The target is a TrmB family transcriptional regulator from Acidianus.

Target sequence: MERESISRYSSVLSTNSGLKVRSDQLIKAIYGLSETDLMVLKALTELNNATANQISKRINVNKSSVIKSLKILNERGFVERSKSRSAGKGRPTFVYTINIQLPSKIREDLKQLAESF

Starting binder sequence: SKLSEEIEERVEEIPEEAIEAAKNAKNLKEAIRFAISKMIRVLDIFEEAVEESGEEAEIDWELFFELFLDFIDVFLELIEEFERRKKG

Predicted starting complex, target first:
Amino acid sequence: MERESISRYSSVLSTNSGLKVRSDQLIKAIYGLSETDLMVLKALTELNNATANQISKRINVNKSSVIKSLKILNERGFVERSKSRSAGKGRPTFVYTINIQLPSKIREDLKQLAESF
Amino acid sequence: SKLSEEIEERVEEIPEEAIEAAKNAKNLKEAIRFAISKMIRVLDIFEEAVEESGEEAEIDWELFFELFLDFIDVFLELIEEFERRKKG
Repeated sequence: MERESISRYSSVLSTNSGLKVRSDQLIKAIYGLSETDLMVLKALTELNNATANQISKRINVNKSSVIKSLKILNERGFVERSKSRSAGKGRPTFVYTINIQLPSKIREDLKQLAESF
Repeated sequence: SKLSEEIEERVEEIPEEAIEAAKNAKNLKEAIRFAISKMIRVLDIFEEAVEESGEEAEIDWELFFELFLDFIDVFLELIEEFERRKKG
């Protein structure tokens, strides 16, 4: 499975196979997520546990944009955050993980979608 | 991992099964509802894995999201298929 970049799928396949071209658009429509949000989410699926700084370095996106995406992802139920117990100098660092209840959340979303049809 | 491979074997054919069976549906509404039921089976398998592993679950989130995106592609294909039927 070669899902290296959502933006690559959107731009390359706009005039070709509709299934792969439109998957990021449908996710955006259902959940209100940007391309940056999806890049952050994908990075977190690869890292499992990560700070905003680690994600920023992984996808080469500035930290402030990553933090905005993580807030959106947390609000939408995709990620959780916790405080790291770093050696107590300065403020604690947030660590982000995929919400382990995400399969259950998506099940409920799909049930509601099915009721709408 | 071993859990990830087991899950992949159980779910790898579900998107194609959803497309094949849903094409026999009488309308887009029925096709989409059928495809959703197949995705729910995928979610059941992942929830079972989470419950069996507890808080120590090593869920392969990359696999989960790959399958979720494949399911979204099923939705798009069904929409296009039924749009073609309306133009026939």

All structures and binding effects described here are predicted by computer, and none has been measured in a laboratory.

## Step 1

Q: What does the swap E13K do in the binder's first helix?

A: It scores about level with the parent sequence, the best design so far, and is not kept. Although the binder shifts, neither side chain holds a lasting contact with the target, which may be why reversing the charge matters little.

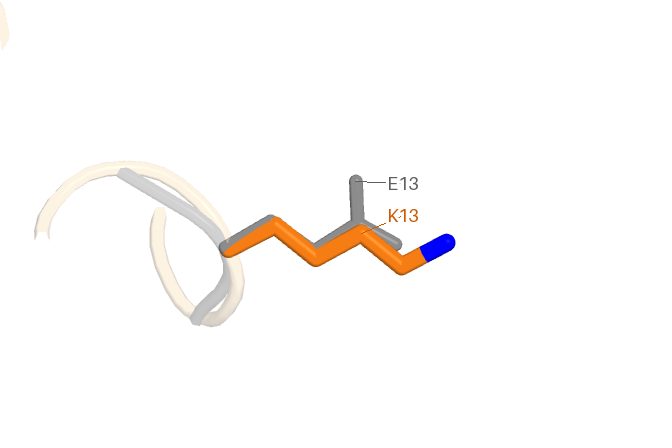
E13K, with the old binder overlaid on the new pose and no target residue near enough to draw; close-ups show old side chains in gray, new ones in orange and target residues in blue. In every panel, a dashed line is a polar contact in that particular model; the text counts only contacts that most of the models share.

## Step 2

Q: What about W61S, in the third helix?

A: It scores far below the parent sequence. The tryptophan nestles among target T45, I98, I100, L102 and P103, and with serine no reliable complex is predicted. A small polar side chain probably cannot fill this largely hydrophobic site.

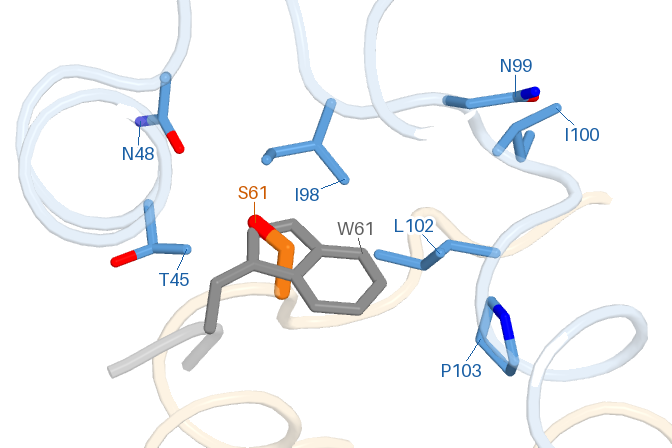
W61S with target T45, I98, I100, L102 and P103.

## Step 3

Q: Does R33K, in the second helix, matter?

A: The computed effect is neutral, so arginine stays. It hydrogen-bonds to the backbone of target A114, whereas lysine only grazes target A114 and F117. That bond seems dispensable, though a new one from binder E47 to target S104 may compensate.

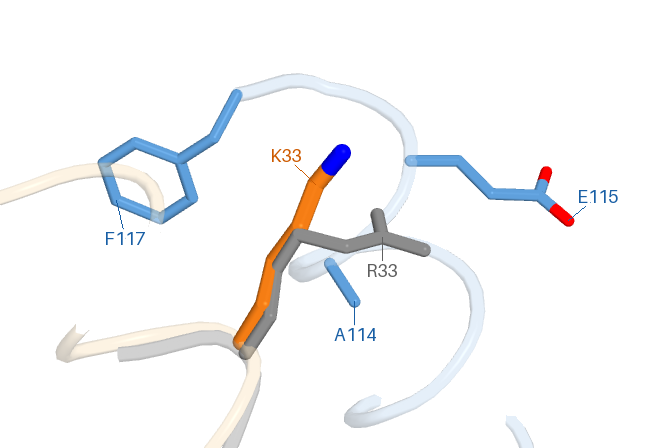
R33K beside target A114, E115 and F117.

## Step 4

Q: How does I40A/E47D/F64Y fare?

A: It is computed to be strongly unfavorable, leaving no trustworthy binding arrangement. Binder I40 only brushes the target, but E47 forms a salt bridge with target R107 and a hydrogen bond to the target S104 backbone, while binder F64 rests on target L102, P103 and I106. Aspartate may fall short, or tyrosine's hydroxyl may resist burial; the effects cannot be separated.

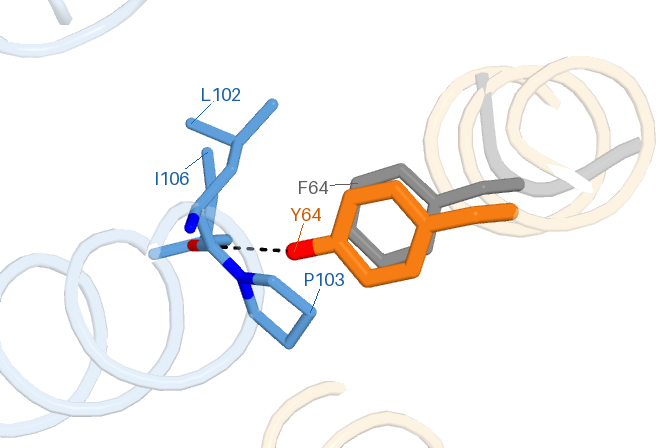
F64Y with target L102, P103 and I106.

## Step 5

Q: What happens with E62K, in the third helix?

A: It scores above the parent sequence and is carried forward. The glutamate touches target T45 and sits close to target E46, another negative charge. Lysine lies against target E46 instead, so relief of repulsion is the likely benefit.

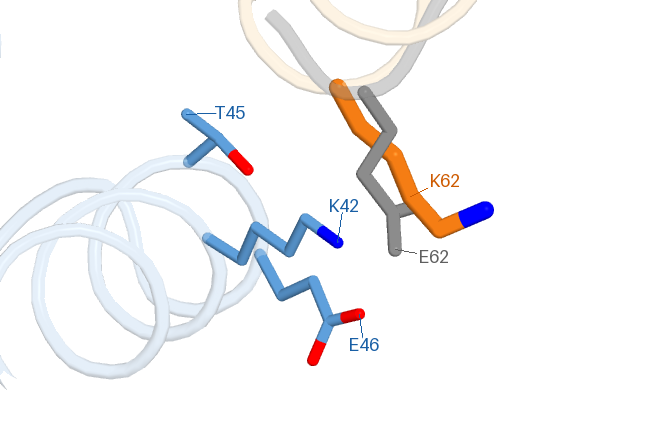
E62K near target K42, T45 and E46.

## Step 6

Q: What does F64M/D73S/E77Q do to the third helix?

A: The result is about even, and the swaps are dropped. Binder M64 keeps target L102 and I106 but loses P103. Binder S73 trades a salt bridge to target R8 and a hydrogen bond to target S23 for contact with target L19, and binder Q77 skims target L13 and L19. In this shifted arrangement, a flexible hydrophobic residue seems tolerable at position 64.

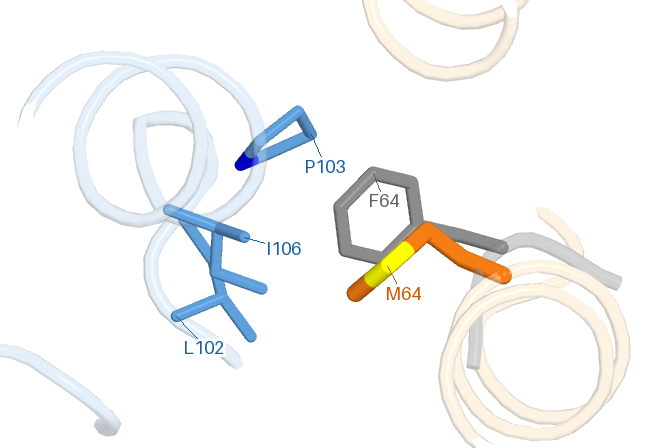
F64M with target L102, P103 and I106.

## Step 7

Q: And I36V/K62N/E77W?

A: The combination is computed to be unfavorable. The shorter binder V36 retains target L110 and A114 but loses L113. Binder N62 leaves target E46 to touch T45 and hydrogen-bond with target K42, while binder W77 finds no stable partner. Thinner packing or the lost positive charge could each contribute.

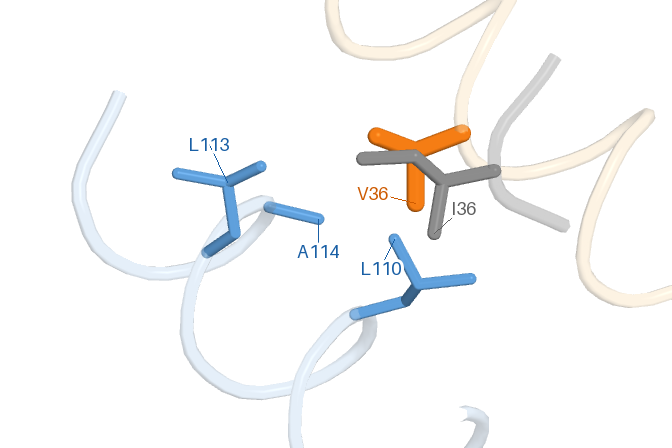
I36V with target L110, L113 and A114.

## Step 8

Q: Does E77D, in the third helix, change anything?

A: It scores alongside the parent sequence, which stands. The glutamate has no persistent contact, and aspartate merely brushes target R22. Elsewhere, binder E80 gains a salt bridge to that arginine while other contacts fade.

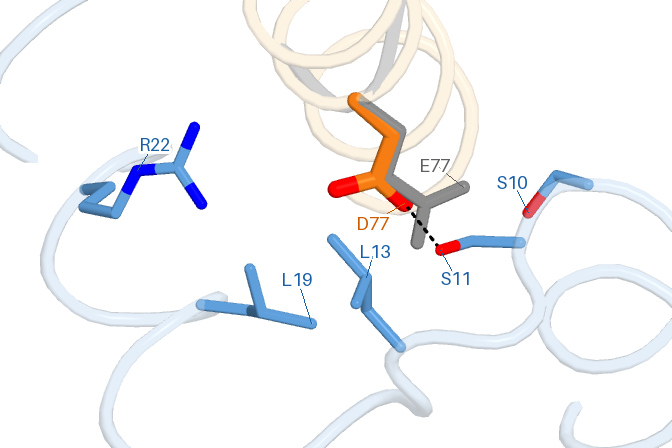
E77D near target L13, L19 and R22, with the old binder overlaid on the new pose.

## Step 9

Q: What about E80L, further along that helix?

A: It is computed to be neutral and is not adopted. Neither residue engages the target consistently here, so the added hydrophobic surface apparently has nothing to bury itself against.

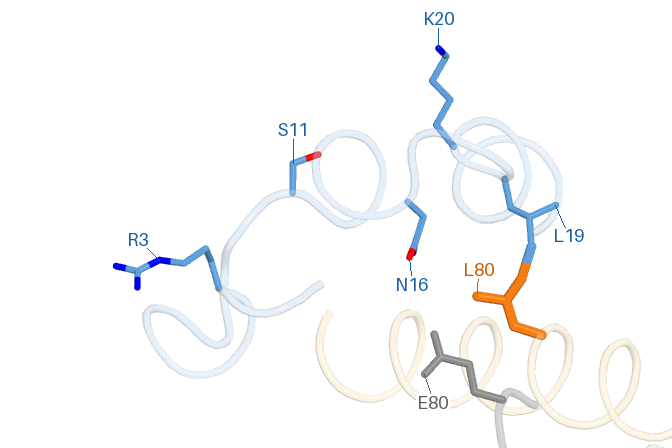
E80L near target N16, L19 and K20.

## Step 10

Q: How does E47K/D73Y/E77Q compare?

A: It scores far below the parent sequence. Binder K47 loses glutamate's hold on target P103 and S104, and its charge may clash with target R107. Binder Y73 abandons polar bonds to target R8 and S23 to lie against S10, L13 and L19, while binder Q77 grazes target L13. Since step 6 tolerates E77Q and the loss of D73, suspicion falls on the lysine or the bulky tyrosine.

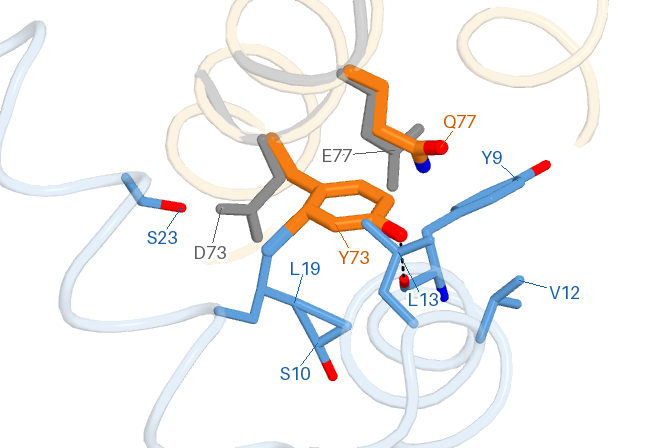
D73Y/E77Q near target S10, L13, L19 and S23, with the old binder overlaid on the new pose.

## Step 11

Q: What does L69A do, midway along the third helix?

A: It is computed to be unfavorable. Leucine makes only light contact with target I27, and alanine makes none that lasts. The binder shifts, and its I72 loses target L26, suggesting that bulk here supports neighboring packing.

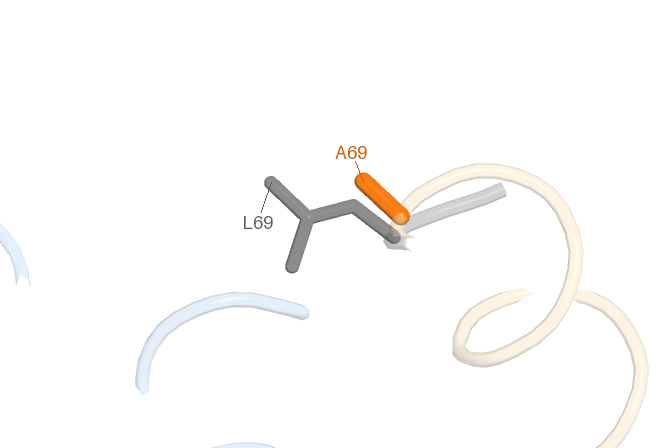
L69A, with the old binder overlaid on the new pose and no target residue near enough to draw.

## Step 12

Q: What follows from K62P?

A: The design scores below the parent sequence. Proline touches target T45 instead of E46, and the binder repositions. Losing the positive charge is a plausible cause, and proline may also disturb the helix.

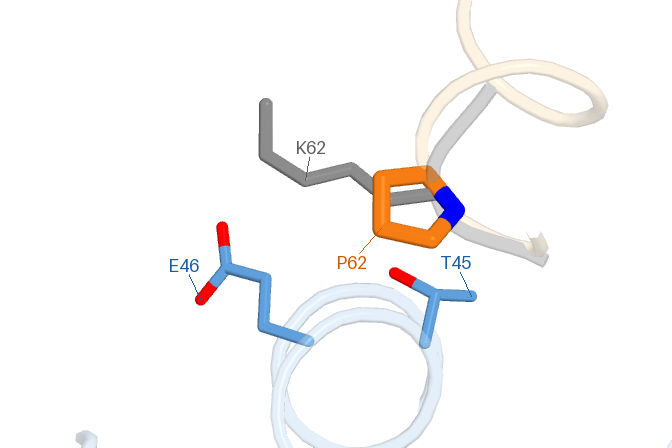
K62P beside target T45 and E46.

## Step 13

Q: How does K29S/M39L/L69M, spanning the second and third helices, turn out?

A: It is computed to be favorable and becomes the parent sequence. Binder S29 still touches target F117 but loses lysine's hydrogen bond to its backbone, and binder L39 keeps target L110. Binder M69 lies across target S23, D24 and I27, where leucine only skims I27. That wider reach is an appealing explanation, but no variant tests it alone.

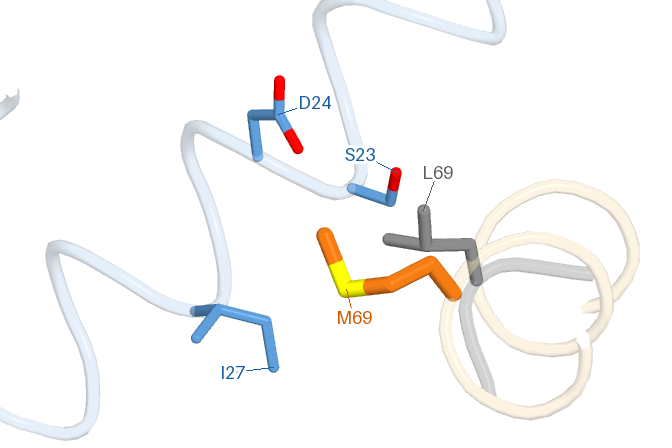
L69M with target S23, D24 and I27, with the old binder overlaid on the new pose.

## Step 14

Q: What about L39M/K62T/L67M?

A: This set scores below the parent sequence. Binder M39 still meets target L110, but binder T62 loses target E46 while retaining a hydrogen bond to the T45 backbone. Binder M67 lets go of target I6. The result fits a preference for lysine at 62, though any of the swaps could contribute.

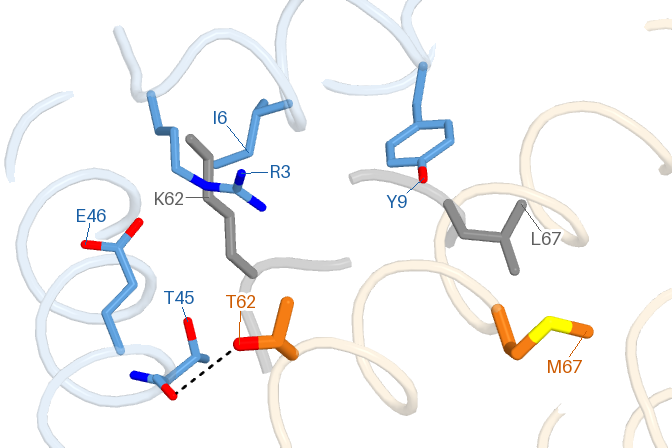
K62T/L67M near target I6, Y9, T45 and E46.

## Step 15

Q: What is the effect of P15Q, in the first helix?

A: It is computed to be unfavorable. Proline rests against target Y9, whereas glutamine touches target I6, and binder E47 loses its hydrogen bond to the target S104 backbone. Proline rings often sit well on aromatic ones, which may be the advantage lost.

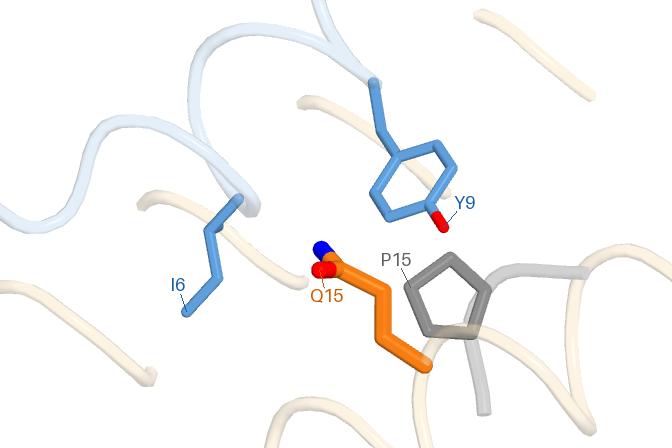
P15Q with target I6 and Y9.

## Step 16

Q: How does L43M fare in the second helix?

A: It scores below the parent sequence. Both residues contact target P103, I106 and R107, so the local contacts do not explain it. The binder does shift, parting its P15 from target Y9 and breaking the backbone hydrogen bond between its K62 and target T45.

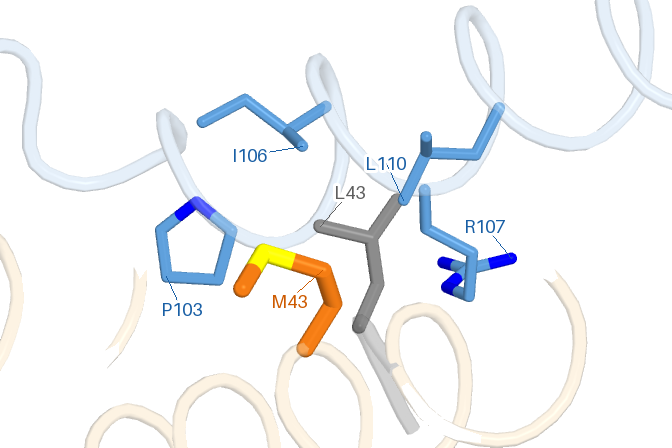
L43M with target P103, I106, R107 and L110.

## Step 17

Q: What does E77D do in the current parent sequence?

A: It is again computed to be neutral and is set aside. Glutamate now leans on target L19, and aspartate exchanges that for a glancing contact with target R22. Neither contact appears decisive.

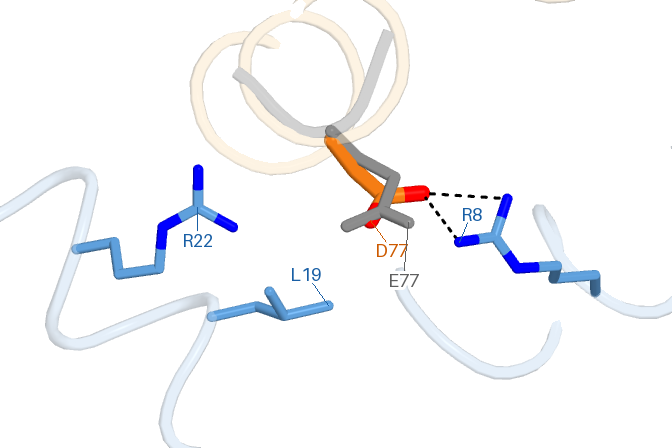
E77D near target R8, L19 and R22.

## Step 18

Q: What happens with L63F, in the third helix?

A: It scores above the parent sequence and is kept. Leucine touches target I6, yet phenylalanine has no consistent partner on the target. The contacts leave this gain unexplained.

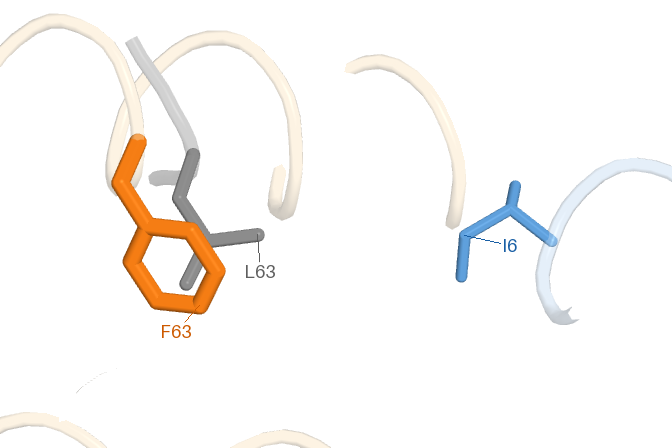
L63F near target I6.

## Step 19

Q: And E13K/L43M/E58R?

A: It scores about the same as the parent sequence, which is retained. Binder positions 13 and 58, the latter in a loop, stay clear of the target before and after. Binder M43 keeps target P103, I106 and R107, so the penalty in step 16 may depend on the surrounding sequence.

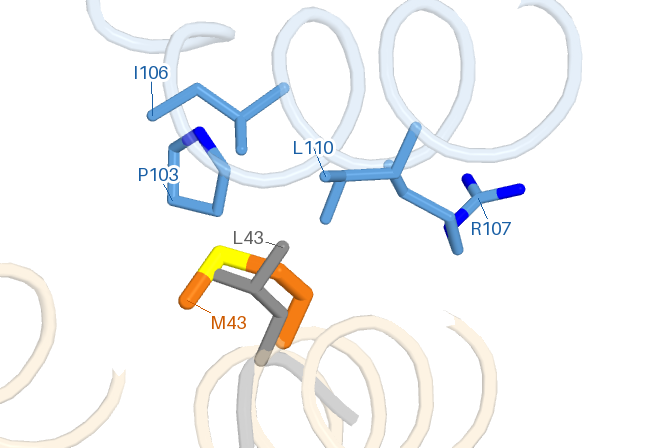
L43M amid target P103, I106, R107 and L110.

## The resulting design

The best design comes from step 18 and carries K29S/M39L/E62K/L63F/L69M. It scores far above the starting binder, with a confidently predicted interface.

Final binder sequence: SKLSEEIEERVEEIPEEAIEAAKNAKNLSEAIRFAISKLIRVLDIFEEAVEESGEEAEIDWKFFFELFMDFIDVFLELIEEFERRKKG

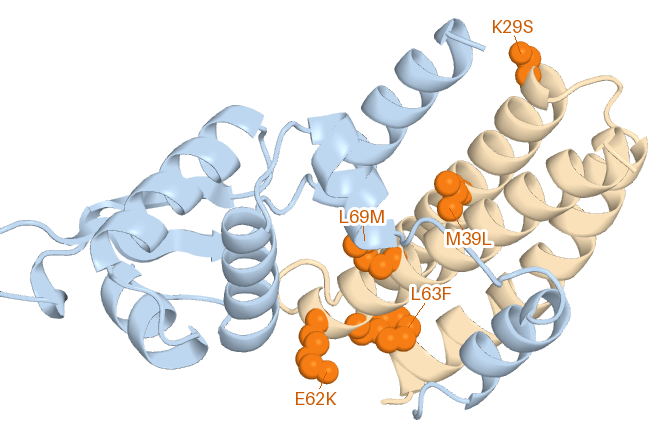
The whole final complex, with the target pale blue, the binder pale orange and side chains that differ from the start as orange spheres.

## What this target wants

The predictions favor a broad hydrophobic face on the binder's second and third helices. Binder W61 supplies a large aromatic ring to the site around target I98, I100, L102 and P103. Binder L43, F64 and F68 converge on target I106, binder F65 covers target L41 and T45, and binder I36 meets target L110 and L113. Position 69 appears to want a long nonpolar side chain reaching target I27, and proline at binder position 15 suits target Y9.

Around that face, the predictions favor complementary charges: lysine at binder position 62 beside target E46, and the binder's acidic D44 and E47 by target R107. Both designs that replace E47 fare much worse, though each carries other swaps. Binder positions 13, 33, 77 and 80 tolerate the single swaps tried, and phenylalanine is preferred to leucine at 63 for unclear reasons.

The predictions argue against shrinking binder W61 or L69, putting glutamate or proline at 62, or replacing binder P15 with glutamine.